The target was a NIPSNAP family containing protein from Plantibacter.

Target sequence: MITIHLRYRIDPEQLDTFTEYGRRWIRLVNRLGGDHHGYFLPAEGDNDEAFALFTFPSLAAYEQYRIAAETDPECIEAYELVRGTGCILRFERRFQRPLFGDERDEESQA

Starting minibinder sequence: MARISAARARRMSARSRRRFFRRLISEEDENELLNNPDALELAYFLLGGPPDATPEEQREVVEMAYHFAAQ

The two are predicted to dock like this:
């Protein structure tokens, strides 16, 4: 299993737009074969930082999702929501092995 | 990663161009990528778009690819 860890730098004046973008992508990742763990929005401290975490069975599965998403009409609509707005200023993407601390770790390694 | 010219990017394989595109966007904010003509042209050629695209068409293609890389 591979977990994608996304850190976003966002425009705090457009948090409502970013929240809707995140809501759509939770569903879209799940529909396209992932397991989304959620978006984590600003609360206390910095007001311009957010995170997202989701898991795929393998890096190959993640790459197939990436290919599918680029032509998926709902994914394109989610992109159109933020296109040209400056809502997302930059991002960082990391690939990590998950450790859930439960029976999923045994299934992930089986 | 060292930057390369658009002329050199045209000689690369599609797989190599995609790898360099991912490196390029990880080193740039979106605004810096889209507002630097040399960076924009390089990113566009790494994506393999039509060679006769206008600068505005190139920007649209690169902007979309940048945002999809954030997923």
């Amino acid at each position: 299993m591979i977990t994608i860890h996304l850190r976003y730098r966002i425009d705090p004046e457009q948090l409502d737009t970013f929240t809707e973008y995140g809501r759509r992508w939770i569903r879209l990742v799940n529909r396209l074969g992932g397991d989304h763990h959620g978006y984590f929005l600003p609360a206390e401290g910095d007001n311009d930082e957010a995170f997202a975490l989701f898991t795929f069975p393998s890096l190959a599965a993640y790459e197939q999702y990436r290919i599918a998403a680029e032509t998926d009409p709902e994914c394109i609509e989610a992109y159109e929501l933020v296109r040209g707005t400056g809502c997302i200023l930059r991002f960082e993407r990391r690939f990590q092995r998950p450790l859930f601390g439960d029976e999923r770790d045994e299934e992930s390694q089986a | 990663m060292a930057r390369i010219s658009a002329a050199r990017a045209r000689r690369m394989s599609a797989r190599s161009r995609r790898r360099f595109f991912r490196r390029l966007i990880s080193e740039e904010d979106e605004n810096e990528l889209l507002n630097n003509p040399d960076a924009l042209e390089l990113a566009y050629f790494l994506l393999g778009g039509p060679p006769d695209a206008t600068p505005e068409e190139q920007r649209e293609v690169v902007e979309m690819a940048y945002h999809f890389a954030a997923q």

All structures and effects on binding described here were computed, and none was measured.

## Mutant 1: positions 60, 66 and 69

Glu60Phe, Tyr66Asn and Ala69Leu altered the binder's fifth helix. Glu60 had grazed target Tyr79 and Arg83, Tyr66 had rested on Phe91, and the Ala69 backbone had hydrogen-bonded to Arg93. The mutant ranked worse. No reliable complex was predicted, and although lost aromatic packing may have contributed, the swaps could not be judged separately.

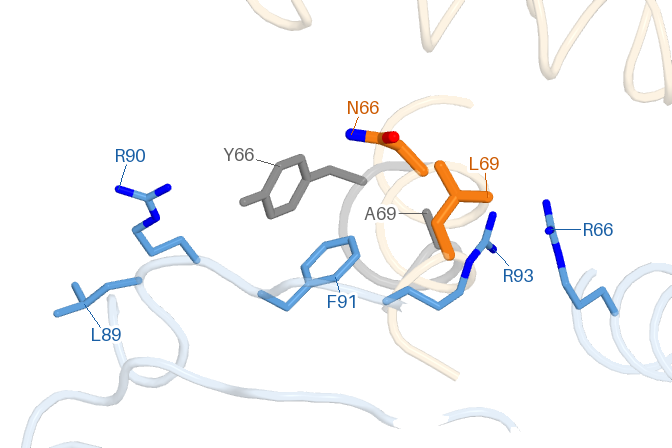
Ala69Leu and Tyr66Asn near target Arg66, Phe91 and Arg93, with old side chains gray, new ones orange and target residues blue. The close-ups each come from a single predicted structure, whose polar contacts are dashed; the text goes by what most predictions agree on, which may be fewer bonds.

## Mutant 2: positions 22 and 70

Arg22Lys changed a second-helix residue that paired with target Glu63 and lay near the like-charged Arg93. Ala70Trp replaced a fifth-helix residue that touched target Phe91 and bonded to Tyr8 through its backbone. The pair was computed to be unfavorable. Its placement was uncertain, perhaps because tryptophan needed more room than the site offered.

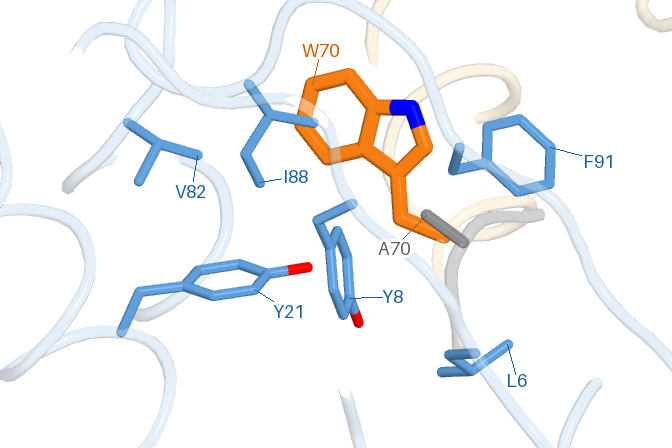
Ala70Trp amid target Tyr8, Tyr21, Ile88 and Phe91.

## Mutant 3: position 71

Gln71Met changed the binder's last residue, which hydrogen-bonded to target Tyr8, Tyr21 and Tyr39, lay against Trp25, and made backbone bonds to Tyr62 and Tyr65. This swap ranked worse and gave no dependable binding mode. Methionine has a similar length but no amide, suggesting that this aromatic pocket needed suitably placed polar groups.

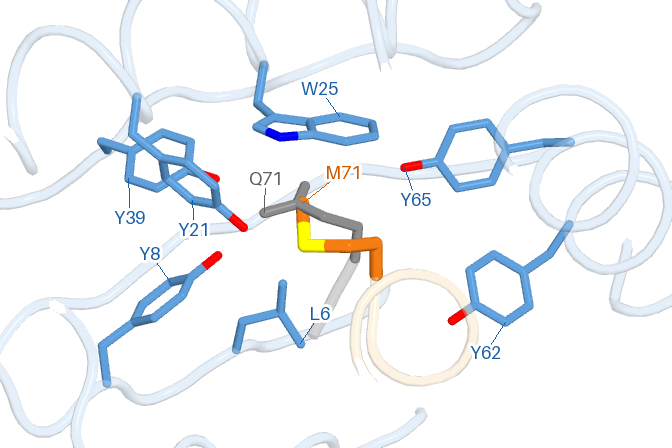
Gln71Met among target Tyr8, Tyr21, Trp25 and Tyr39.

## Mutant 4: position 63

Glu63Asp shortened a fifth-helix side chain that had hydrogen-bonded to the backbone of target Gly84. The mutant ranked better and became the parent sequence. Asp63 instead bonded to and packed against target Tyr79, so the shorter reach probably suited that ring.

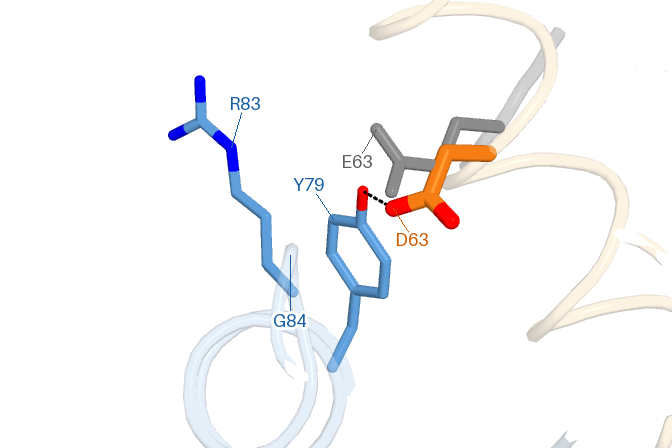
Glu63Asp beside target Tyr79, Arg83 and Gly84.

## Mutant 5: positions 30 and 66

Glu30Asn altered a third-helix residue joined backbone to backbone with target Leu89, while Tyr66Trp enlarged the ring lying on Phe91. The combination was computed to be favorable, and both swaps were carried forward. Asn30 kept the backbone bond, and Trp66 spread across target Ile88, Leu89, Arg90 and Phe91. Broader coverage of this strand was a plausible cause, though neither swap was tested alone.

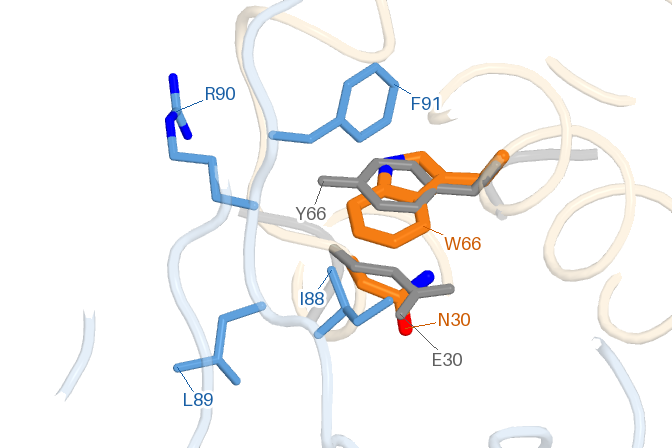
Tyr66Trp and Glu30Asn along target Ile88, Leu89, Arg90 and Phe91.

## Mutant 6: positions 64 and 68

Met64Leu and Phe68Lys both fell in the fifth helix. Met64 had contacted target Ile76 and Tyr79, and Phe68 had nestled among target Trp25, Ala69, Glu70, Cys75 and Ile76. The result ranked worse. Leu64 shifted to Tyr79 and Arg83, Lys68 reached only Tyr79, and binder Asp63 left that ring. Vacating the largely hydrophobic phenylalanine site was probably costly.

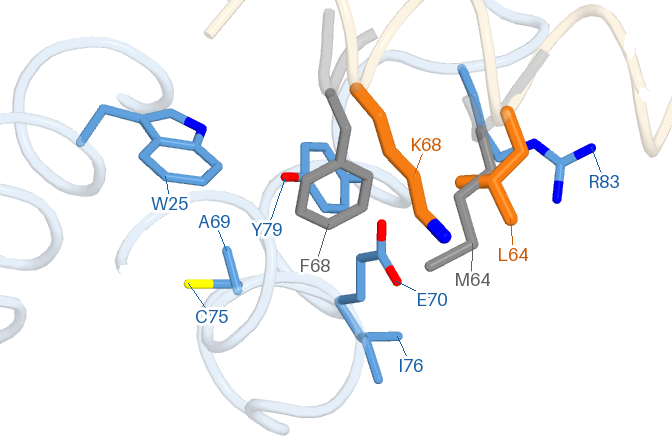
Phe68Lys and Met64Leu near target Trp25, Ile76 and Tyr79.

## Mutant 7: positions 30 and 70

Asn30Phe and Ala70Ile replaced the residues whose backbones bonded to target Leu89 and Tyr8, respectively. This mutant ranked far worse and could not be placed with confidence. Branched isoleucine may have crowded the Tyr8 site, but the phenylalanine could also have been responsible.

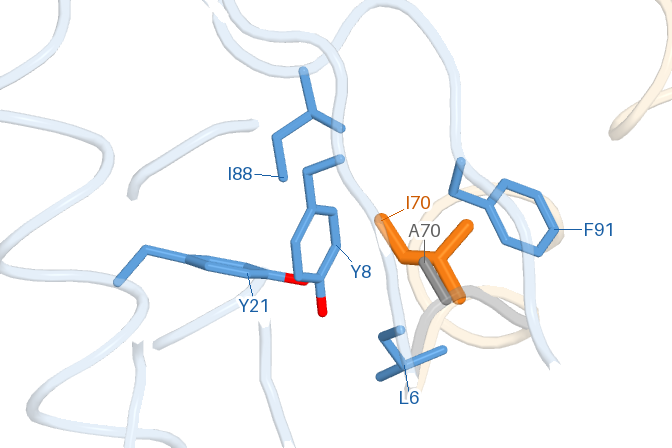
Ala70Ile near target Leu6, Tyr8 and Phe91.

## Mutant 8: positions 60, 66 and 70

Glu60Asp shortened a residue now salt-bridged to target Arg83, Trp66Gln removed the ring covering Ile88 through Phe91, and Ala70Thr enlarged the residue beside Tyr8. Together they were computed to be strongly unfavorable. No trustworthy structure emerged, and lost packing and added crowding were both possible explanations.

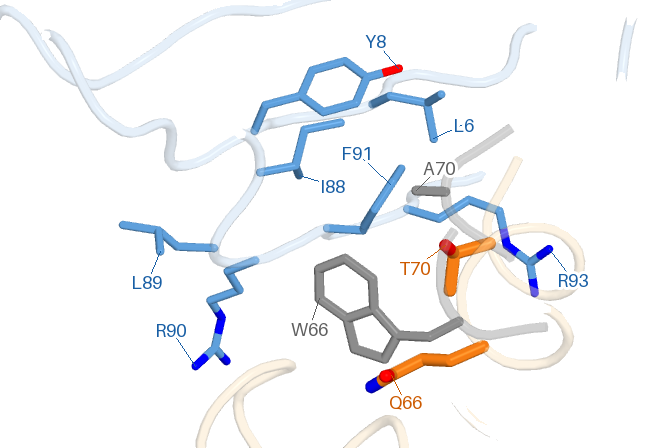
Ala70Thr and Trp66Gln by target Tyr8, Ile88 and Phe91.

## Mutant 9: position 64

Met64Tyr put a ring where a flexible chain had touched target Ile76 and Tyr79. It ranked worse than the parent sequence. Tyr64 kept that packing and reached the backbone of target Glu70, but lost its own backbone bond to Tyr79, while binder Phe68 lost Ile76. The rigid ring seemingly disturbed its neighbor's fit.

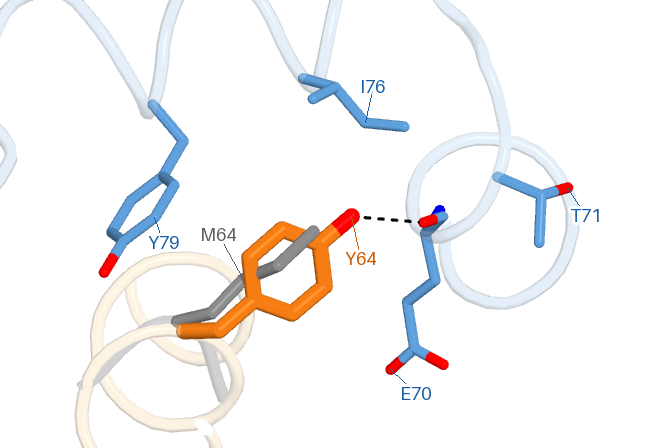
Met64Tyr beside target Glu70, Ile76 and Tyr79.

## Mutant 10: positions 60, 64 and 69

Glu60Asp, Met64Asp and Ala69Trp changed residues that had engaged target Arg83, the Ile76–Tyr79 surface and Arg93, respectively. The mutant ranked far worse, with no credible docking. A charge against a nonpolar surface or bulk at binder position 69 could each have contributed.

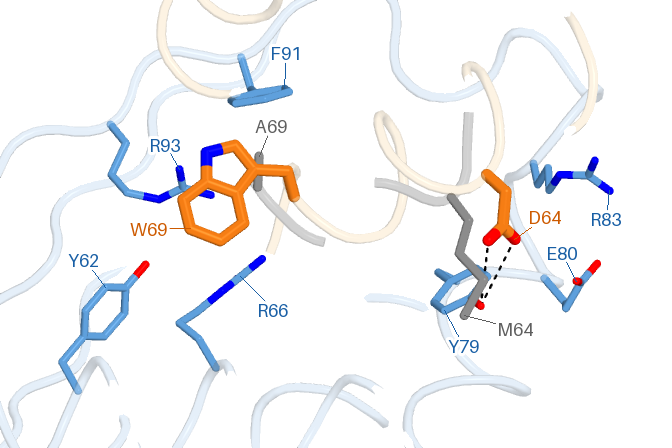
Ala69Trp and Met64Asp near target Arg66, Tyr79 and Arg93.

## Mutant 11: positions 63 and 69

Asp63Ser removed the carboxylate beside target Tyr79, and Ala69Pro altered the residue whose backbone bonded to Arg93. The prediction was strongly unfavorable, and the binding mode was unresolved. Proline lacks a backbone amide hydrogen and may have distorted the helix, although its effect was not isolated.

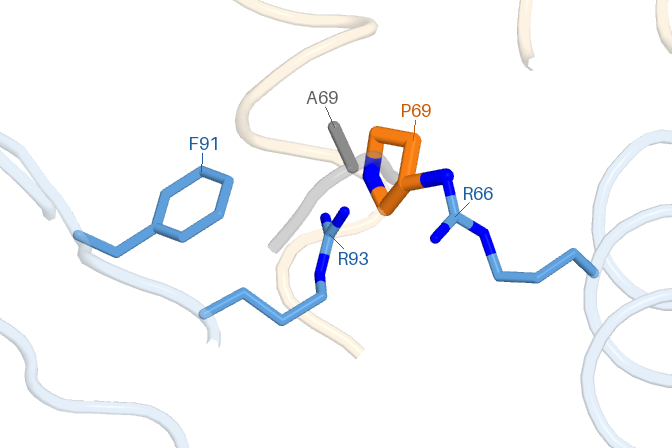
Ala69Pro near target Arg66, Phe91 and Arg93.

## Mutant 12: positions 26, 64 and 71

Ser26Arg replaced a second-helix residue that brushed target Arg90. It accompanied Met64Tyr, at the Ile76–Tyr79 contact, and Gln71Glu, in the tyrosine pocket. The trio ranked far worse and yielded no reliable complex. Tyr64 had already been unfavorable alone, and the other swaps may have added repulsion near Arg90 and a poorly solvated charge in the pocket.

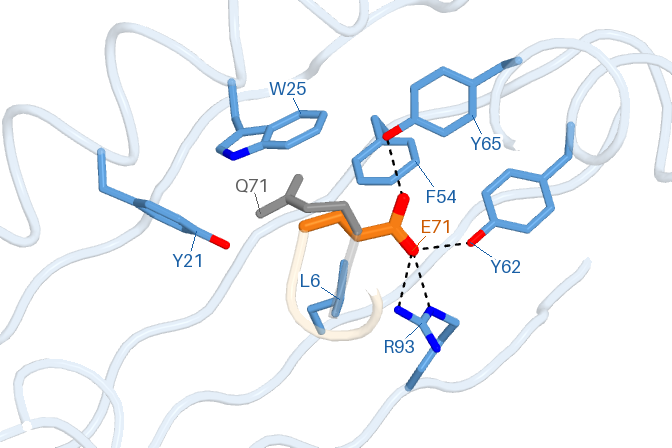
Gln71Glu among target Tyr21, Trp25, Tyr62 and Tyr65.

## Mutant 13: position 22

Arg22Val removed a positive charge that, in this parent sequence, lay near target Arg93 without forming a salt bridge. The ranking was essentially unchanged, and the swap was not kept. Val22 scarcely reached Arg93, apparently easing repulsion but adding little.

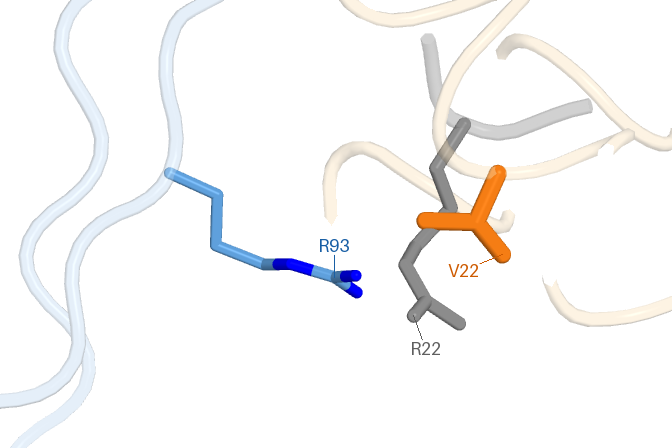
Arg22Val beside target Arg93.

## Mutant 14: positions 28, 63 and 64

Glu28Arg changed a loop residue with no persistent target contact, while Asp63Phe and Met64Phe replaced residues that engaged target Tyr79. The set ranked far worse. Arg28 stayed unengaged, and both rings touched Tyr79, but the hydrogen bonds to it and the Met64 contact with Ile76 vanished. Binder His67 moved from Val82 to Tyr21, suggesting that the added bulk had shifted the helix.

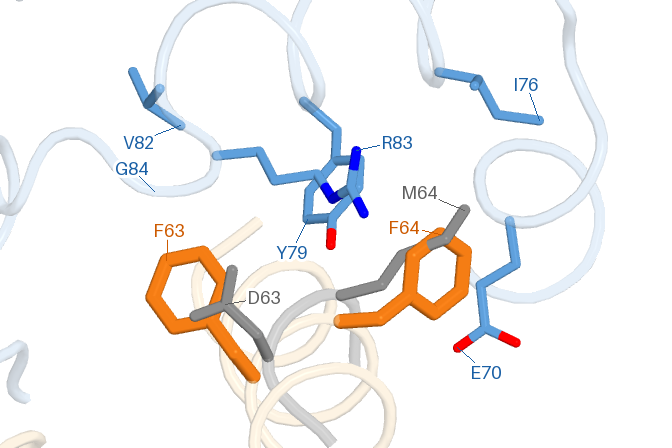
Met64Phe and Asp63Phe near target Ile76, Tyr79 and Val82.

## Mutant 15: position 70

Ala70Gly deleted the methyl group touching target Phe91. The effect was computed to be about neutral, so alanine stayed. Gly70 lost that packing but kept the backbone bond to Tyr8, implying that the methyl contributed little.

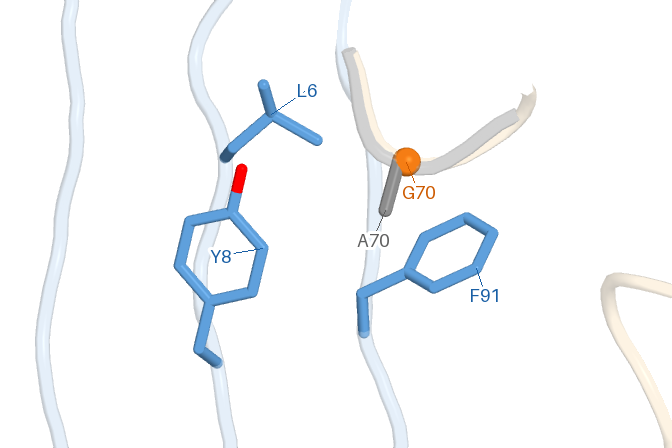
Ala70Gly near target Leu6, Tyr8 and Phe91.

## Mutant 16: position 63

Asp63Gly removed the side chain that bonded to and rested on target Tyr79. This proved unfavorable in the calculation. Gly63 made only glancing contact, supporting a role for the aspartate, though glycine may also have loosened the helix.

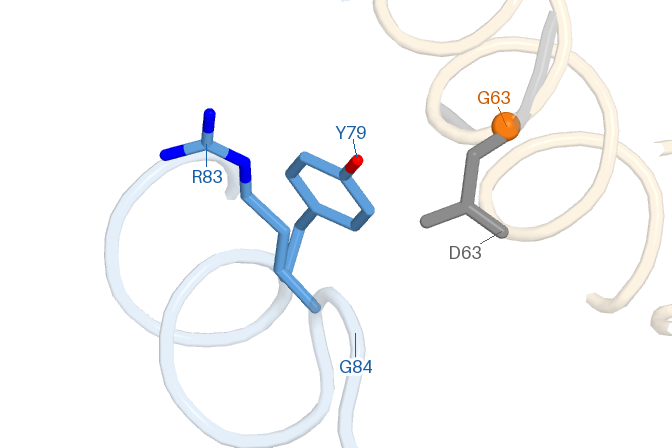
Asp63Gly beside target Tyr79, Arg83 and Gly84.

## Mutant 17: positions 68, 69 and 71

Phe68Tyr, Ala69Met and Gln71Leu changed the ring by target Trp25, the residue bonded to Arg93 and the amide in the tyrosine pocket. The mutant ranked worse. Met69 gained Phe91, but Tyr68 traded Trp25, Cys75 and Ile76 for Tyr79 and a bond to the backbone of target Ala69. Leu71 lost the bonds to Tyr8, Tyr21 and Tyr39. The losses at both pockets probably outweighed the gains.

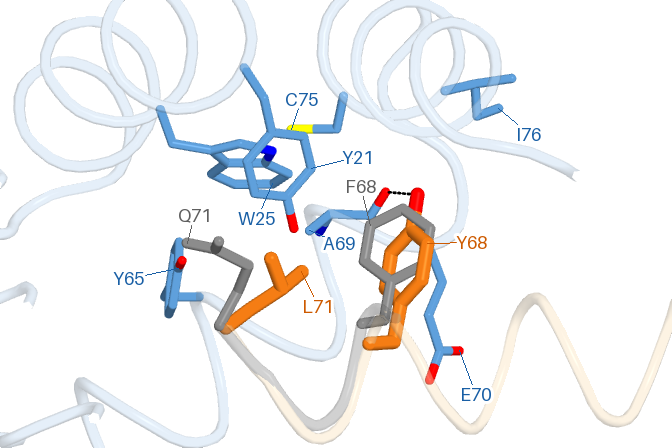
Gln71Leu and Phe68Tyr near target Tyr21, Trp25 and Ile76.

## Mutant 18: positions 20, 25 and 26

Phe20Leu, Ile25Ala and Ser26Glu all lay in the second helix. Phe20 had no steady partner, Ile25 touched target Phe91, and Ser26 skimmed Arg90. The mutant ranked far better and became the parent sequence. Leu20 remained unengaged, Ala25 kept Phe91, and Glu26 both packed on Phe91 and formed a salt bridge with Arg93. Binder Arg22 left Arg93 to lie against target Arg66. Better charge pairing was the likeliest reason, although no swap was isolated.

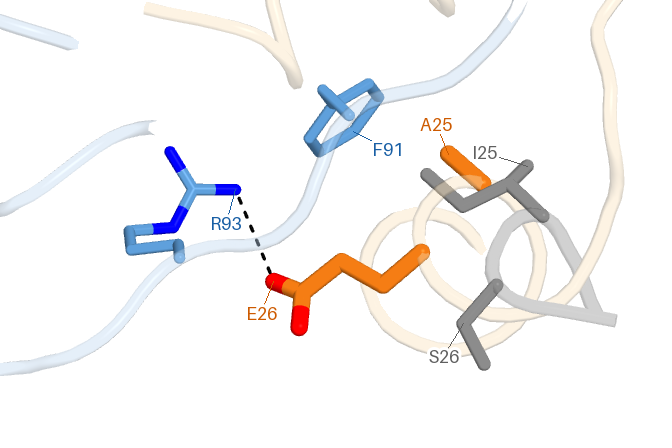
Ser26Glu and Ile25Ala beside target Phe91 and Arg93.

## Mutant 19: positions 69, 70 and 71

Ala69Ile, Ala70Met and Gln71Arg enlarged the terminal residues, which had bonded to target Arg66 and Arg93, to Tyr8, and to the tyrosine pocket, respectively. The outcome was computed to be strongly unfavorable. Ile69 added packing on Phe91 and Met70 on Tyr8 and Ile88, but Arg71 lost the Tyr21 bond and binder Arg22 returned toward Arg93. Crowding or an enclosed charge may have been responsible, since the contacts alone hardly explained so large a drop.

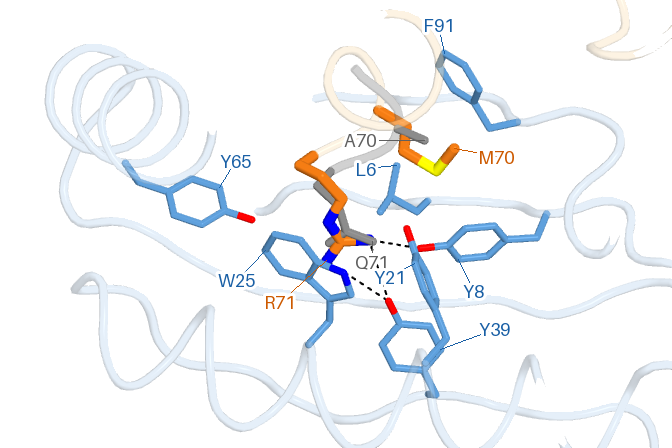
Gln71Arg and Ala70Met among target Tyr8, Tyr21, Trp25 and Phe91.

## What the predictions favored

Mutant 18 was the best design overall. It carried Phe20Leu, Ile25Ala, Ser26Glu, Glu30Asn, Glu63Asp and Tyr66Trp, ranked far better than the start, and had a confidently predicted interface.

Final sequence: MARISAARARRMSARSRRRLFRRLAEEEDNNELLNNPDALELAYFLLGGPPDATPEEQREVVDMAWHFAAQ

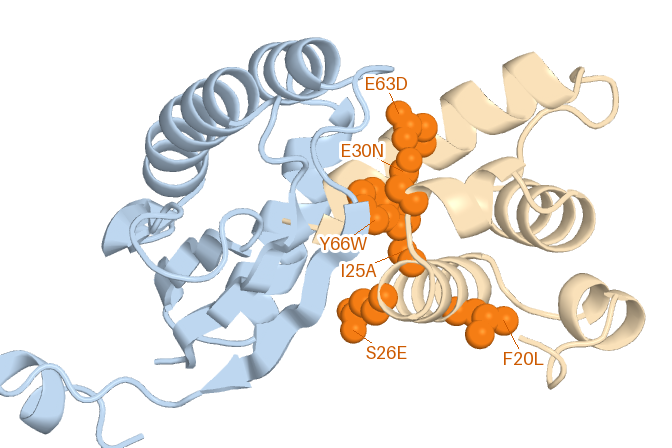
The final complex, with the target pale blue, the binder pale orange and side chains that differ from the start as orange spheres.

The predictions favored a binder anchored by its fifth helix and terminus. Gln71 supplied a neutral amide to the target's tyrosine pocket, Phe68 a nonpolar ring between Trp25 and Ile76, and Trp66 a broad ring over Ile88 through Phe91. Target Tyr79 was best served by a short carboxylate at binder position 63 and flexible methionine at 64, with His67 alongside. Binder Glu26 and Asp29 complemented target Arg93 and Arg90, while Asn30 bonded to Leu89 through its backbone.

The calculations argued against replacing binder Gln71, placing a ring at 64 or stripping the side chain from 63. They also favored small residues at 69 and 70, whose backbones made the hydrogen bonds, although larger ones were tried only alongside other swaps.